Client: The target is the Stage 0 sporulation protein A homolog from Peptococcaceae, possibly one domain of it: MARIAIVEDFPAIRELYKYALEPMQAVIQDYPTGSEAIKQLPDFGPDLLILDHRLPDMTGNAIIEHLPQIQSIPIIVISGYLDPEILPRYESLGVSKILAKPIDLALLLEQVSQLLNSAAPS

The starting design is a 79-residue minibinder: DERERRREARLRILAELREKIRAAARSNPRLRENAREFEEVIDILERNFARDPDSPPLVRFFLRFLERAEAVIERYRRE

How does it sit?

Consultant: Its second helix lays Glu37, Val41 and Ile44 across target Phe10, Ala12, Ile13 and Leu16, while Asn48 hydrogen-bonds to the backbone of target Ile103 and Leu105. From its third helix, Phe61 rests against target Glu15, Leu16 and Tyr19. All structures and outcomes here come from computational prediction, not laboratory measurement.

Client: What does Arg68→Tyr do to the binder?

Consultant: It is predicted to destabilize the complex greatly. Arg68, on the third helix, forms a salt bridge with target Glu15, whereas tyrosine finds no lasting contact. Leaving that carboxylate without a positive partner is the likely cost.

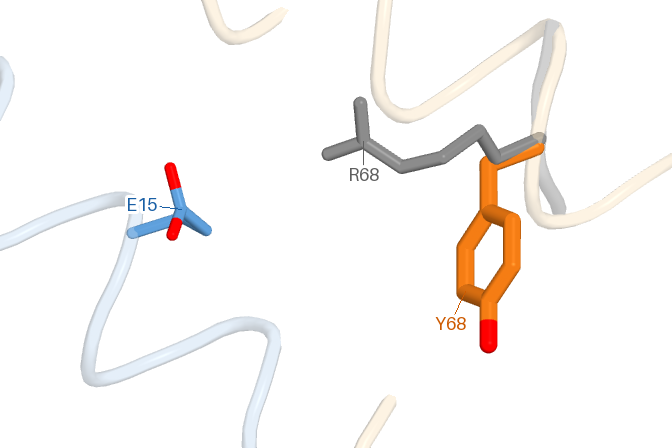
Arg68→Tyr near target Glu15, with the old side chain gray, the new one orange and target residues blue. These views use one predicted model apiece and draw its polar contacts as dashes; some don't hold up in repeat predictions, and the text doesn't count them.

Client: And Val41→Leu?

Consultant: It underperforms in silico. Valine sits against target Ala12 and Ile13, while the longer leucine meets Leu16 instead, suggesting that a compact side chain fits this spot better.

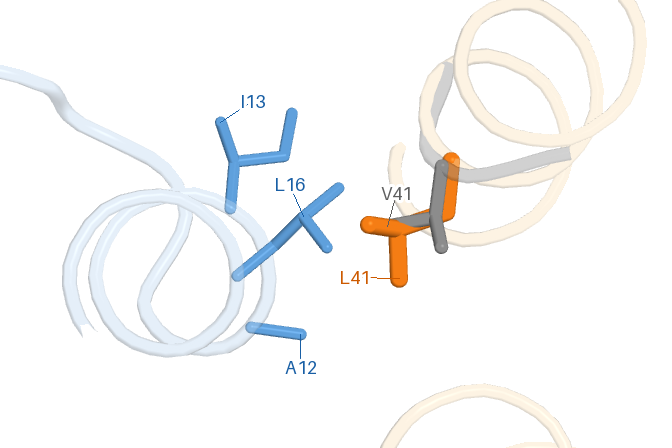
Val41→Leu with target Ala12, Ile13 and Leu16.

Client: What about Arg51→Tyr/Leu58→Tyr/Arg68→Gln?

Consultant: This variant underperforms by a wide margin in silico. Tyr58 adds contact with target Ala20, but binder positions 51 and 68 lose their salt bridges to Asp104 and Glu15. Those losses may outweigh the extra packing, though the mutations are not separated.

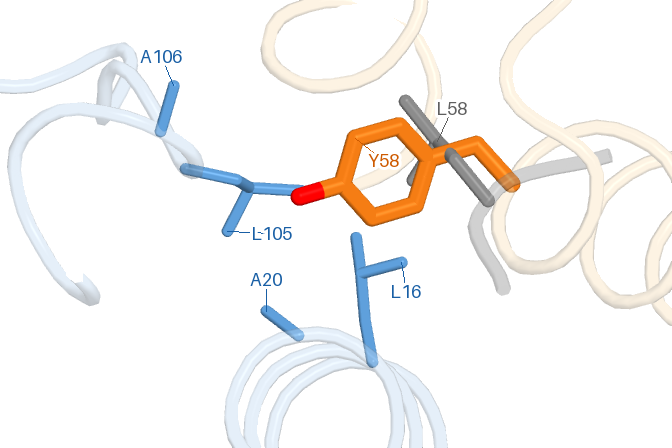
Leu58→Tyr with target Leu16, Ala20, Leu105 and Ala106.

Client: How does Glu37→Asp fare?

Consultant: Strong destabilization is predicted. Glutamate lies against target Phe10 and Ala12 and hydrogen-bonds to the Ala12 backbone. Aspartate, one carbon shorter with the same charge, keeps only Phe10, so reach appears to matter.

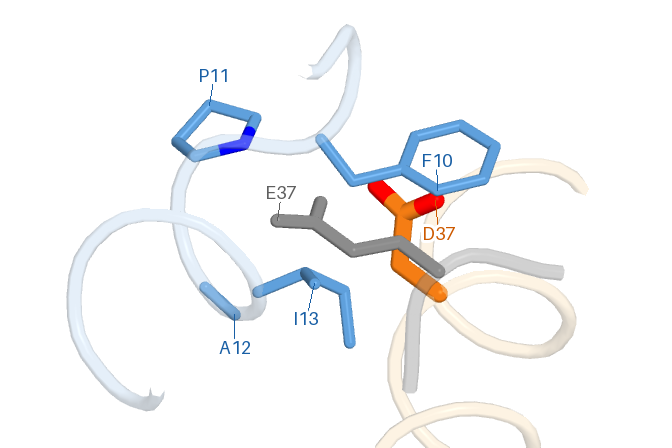
Glu37→Asp with target Phe10, Pro11, Ala12 and Ile13.

Client: And Asn48→Gln/Phe61→Met/Arg68→Phe?

Consultant: It underperforms severely in silico. The original residues supply backbone hydrogen bonds, aromatic packing and a salt bridge. The variant cannot be placed reliably on the target, so there are no new contacts to explain the result.

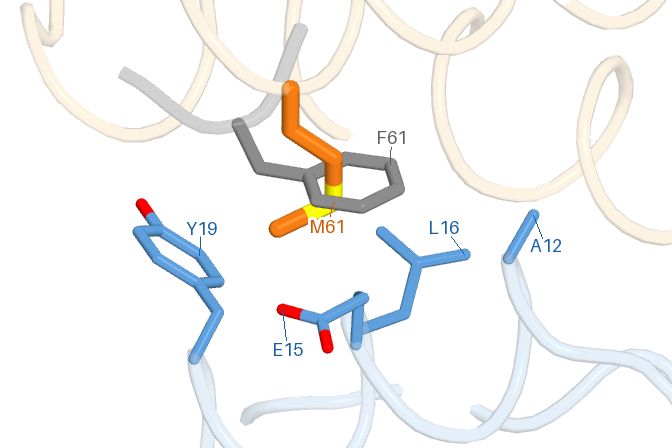
Phe61→Met with target Ala12, Glu15, Leu16 and Tyr19.

Client: What about Arg64→Lys?

Consultant: It is predicted to stabilize the complex and becomes the running best. Both side chains hydrogen-bond from the third helix to target Tyr19, so that contact does not explain the gain. Models of the new running best also show Lys64 pairing with target Glu15, which may contribute.

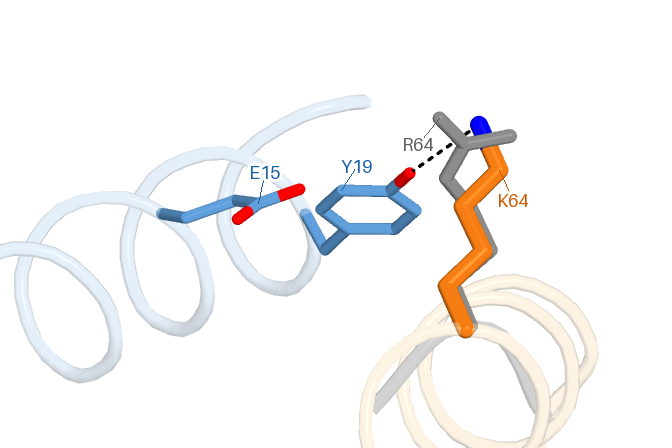
Arg64→Lys with target Glu15 and Tyr19.

Client: What does Asp43→Thr/Arg51→Lys/Leu58→Ile do?

Consultant: It outperforms the running best in silico, and all three mutations carry forward. Thr43 still touches target Pro102, Lys51 keeps the bridge to Asp104, and Ile58 reaches Ala20 as well as Leu105. Binder Arg47 also gains a bridge to Asp104. Added packing and charge pairing may both help, but no single mutation can be credited.

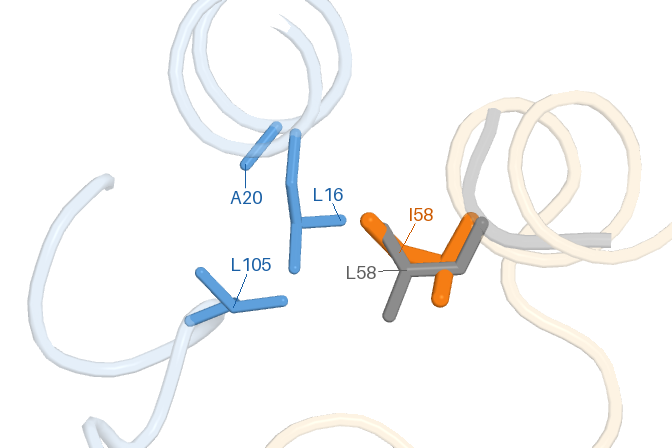
Leu58→Ile with target Leu16, Ala20 and Leu105.

Client: And Pro57→Glu?

Consultant: Predicted stability is about the same, so proline stays. On the third helix, it only grazes target Tyr19 and Glu22. Glutamate contacts Glu22 and Pro23 but brings negative charges together, and binder Lys64 loses its Glu15 bridge. These effects may cancel.

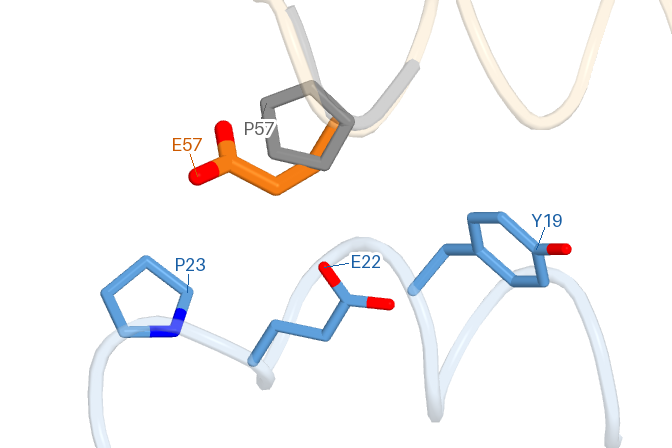
Pro57→Glu with target Tyr19, Glu22 and Pro23.

Client: How does Phe61→Ile fare?

Consultant: It is predicted to destabilize the complex sharply. Isoleucine keeps target Leu16 and Tyr19 but misses Glu15, and binder Ile58 loses Ala20. A branched side chain probably cannot cover this helical surface as the flat ring does.

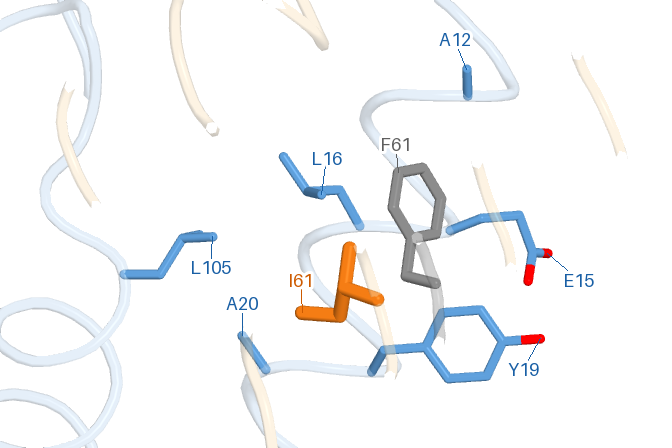
Phe61→Ile with target Glu15, Leu16, Tyr19 and Ala20.

Client: What about Glu37→His?

Consultant: Histidine underperforms in silico. Like aspartate, it keeps target Phe10 but loses both the packing and the backbone hydrogen bond at Ala12. Glutamate's length and flexibility seem suited to reaching that backbone.

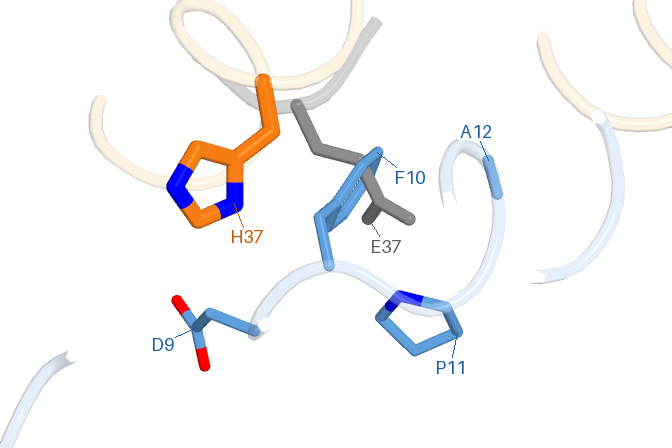
Glu37→His with target Asp9, Phe10, Pro11 and Ala12.

Client: And Glu33→Leu/Ile58→Val/Phe61→Val?

Consultant: A large destabilization is predicted. Leu33 removes a negative charge near target Asp9 but makes no stable contact. Val58 loses Ala20, while Val61 trades Glu15 for Ala20 and Leu105. Contacts on the second helix shift too, including loss of the Arg47 bridge to target Asp104, so the smaller side chains may reseat the binder.

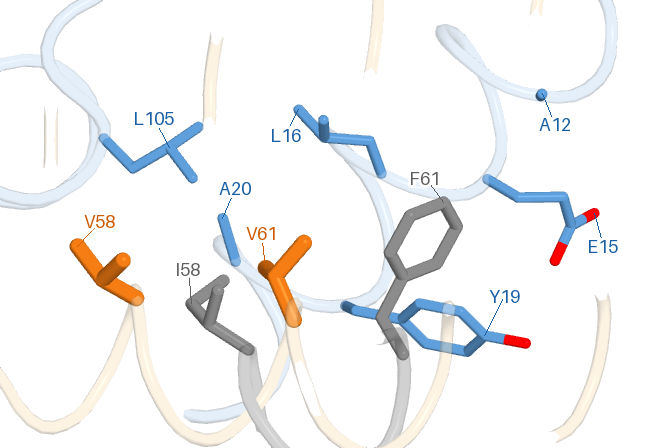
Ile58→Val/Phe61→Val with target Glu15, Leu16, Tyr19, Ala20 and Leu105.

Client: What does Arg36→Asn/Phe61→Tyr/Lys64→Arg do?

Consultant: It roughly matches the running best in silico and is not kept. Tyr61 preserves the ring's packing and adds a hydrogen bond to the target Ala12 backbone. However, Asn36 nearly lets go of target Phe10, and Arg64 lacks lysine's bridge to Glu15. Tyrosine looks tolerated, at least in this combination.

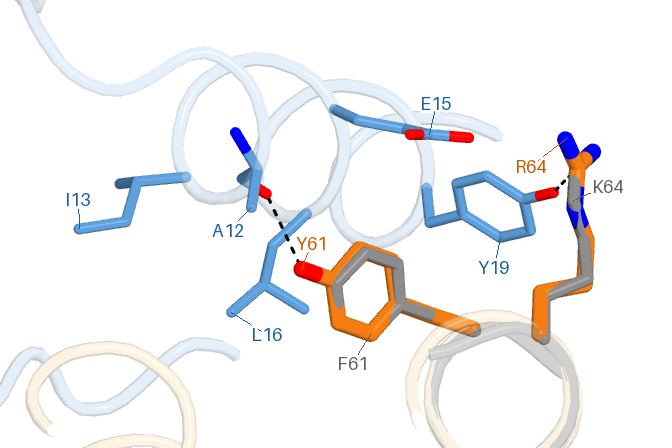
Phe61→Tyr/Lys64→Arg with target Ala12, Glu15, Leu16 and Tyr19.

Client: How about Ala25→Asp/Arg68→Asp/Val72→Ala?

Consultant: This variant is predicted to destabilize the complex. Binder positions 25 and 72 have no consistent target contact before or after. Asp68 cannot pair with target Glu15, and the bridges from binder Lys64 and Arg47 also disappear. Lost charge pairing is a plausible cause, though effects on the binder's fold are possible.

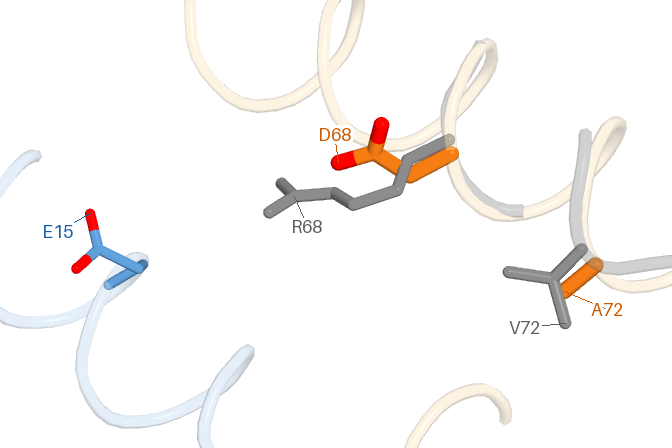
Arg68→Asp/Val72→Ala with target Glu15.

Client: And Glu40→Arg?

Consultant: It makes little difference in silico, so glutamate stays. Both residues lean from the second helix onto target Phe10 and Ile13, but arginine replaces a salt bridge to Lys101 with neighboring positive charges. Packing may matter more here, or a new contact between binder Leu45 and target Leu16 may compensate.

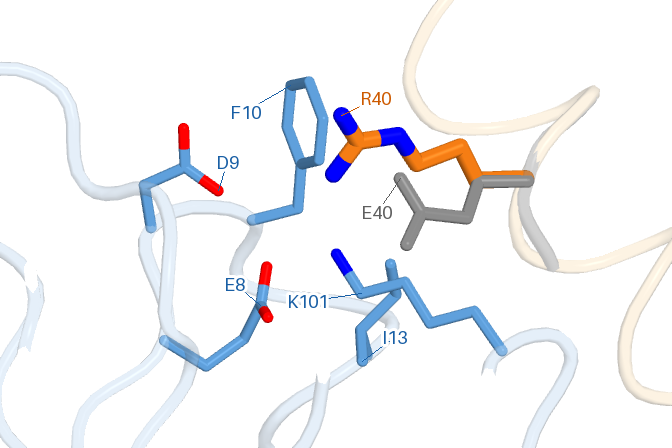
Glu40→Arg with target Phe10, Ile13 and Lys101.

Client: What about Thr43→Asp/Leu63→Glu/Arg68→Glu?

Consultant: Predicted stability is essentially unchanged, and the running best stands. Asp43 loosens the contact with target Pro102, position 63 remains off the interface, and Glu68 gives up the Glu15 bridge. Binder Lys64 keeps its own bridge to Glu15, which may explain why this charge reversal is tolerated.

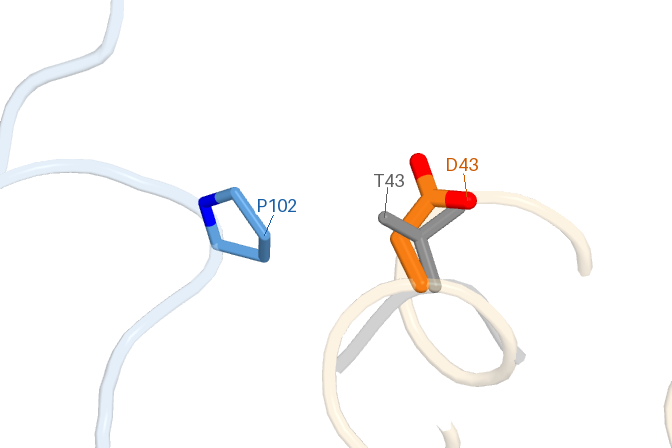
Thr43→Asp with target Pro102.

Client: How does Leu45→Ile/Arg60→Tyr/Phe61→Trp fare?

Consultant: It underperforms heavily in silico. Ile45 loses a faint touch on target Leu16, and Tyr60 keeps Tyr19 but drops the salt bridge to Glu22. Trp61 adds Ala12, yet binder Ile58 loses Ala20 and Lys64 loses its Glu15 bridge. The missing charge pairs and the bulkier ring could both contribute.

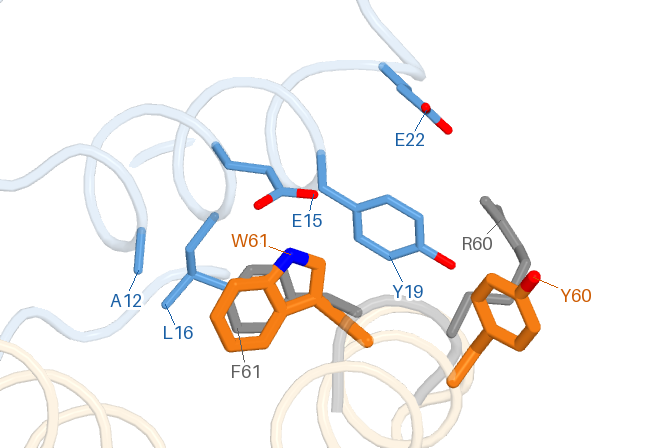
Arg60→Tyr/Phe61→Trp with target Ala12, Glu15, Leu16, Tyr19 and Glu22.

Client: And Ile44→Leu/Phe61→Trp/Arg68→Lys?

Consultant: Together they are predicted to destabilize the complex. Leu44 holds target Leu16 and Leu105 but loses Ile13 and Ile103. Lys68 keeps the Glu15 bridge, and Trp61 gains a hydrogen bond to Glu15 and contact with Ala12, which binder Val41 loses. Thinner packing along the second helix may be responsible, but no mutation is isolated.

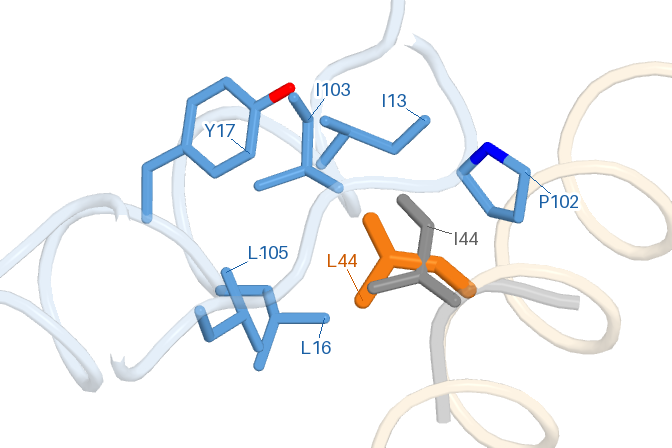
Ile44→Leu with target Ile13, Leu16, Ile103 and Leu105.

Client: Which design comes out best overall?

Consultant: The one carrying Asp43→Thr/Arg51→Lys/Leu58→Ile/Arg64→Lys, which outperforms the start in silico and has a confidently predicted interface: DERERRREARLRILAELREKIRAAARSNPRLRENAREFEEVITILERNFAKDPDSPPIVRFFLKFLERAEAVIERYRRE

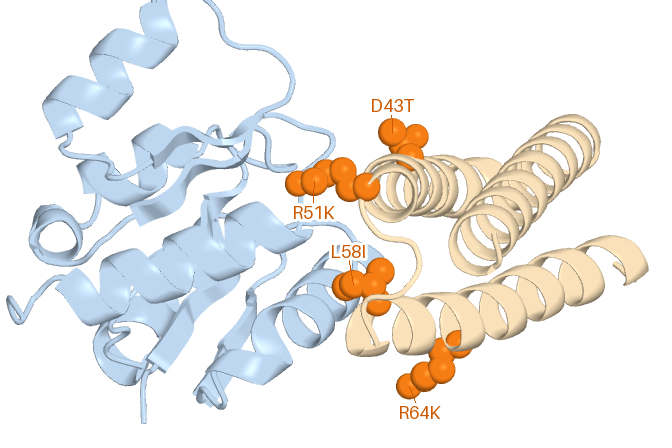
The final complex, with the target pale blue, the binder pale orange and side chains that differ from the start as orange spheres.

Client: So what does this target want from a binder?

Consultant: The predictions favor a closely fitted hydrophobic center: compact Val41 on target Ala12 and Ile13, Ile44 spanning Ile13, Leu16, Ile103 and Leu105, Ile58 on Ala20 and Leu105, and a phenylalanine-sized ring at position 61. Binder Glu37 and Asn48 supply hydrogen bonds to the target backbone, though only Glu37 is varied alone.

Around that center they favor positive side chains facing the target's acids: Arg47 and Lys51 at Asp104, Arg60 at Glu22, and at least one of Lys64 and Arg68 at Glu15. They argue against leaving Glu15 unpaired, putting aspartate or histidine at binder position 37, leucine at 41, or a branched aliphatic residue at 61. Tryptophan at 61 is also doubtful, although it appears only alongside other mutations.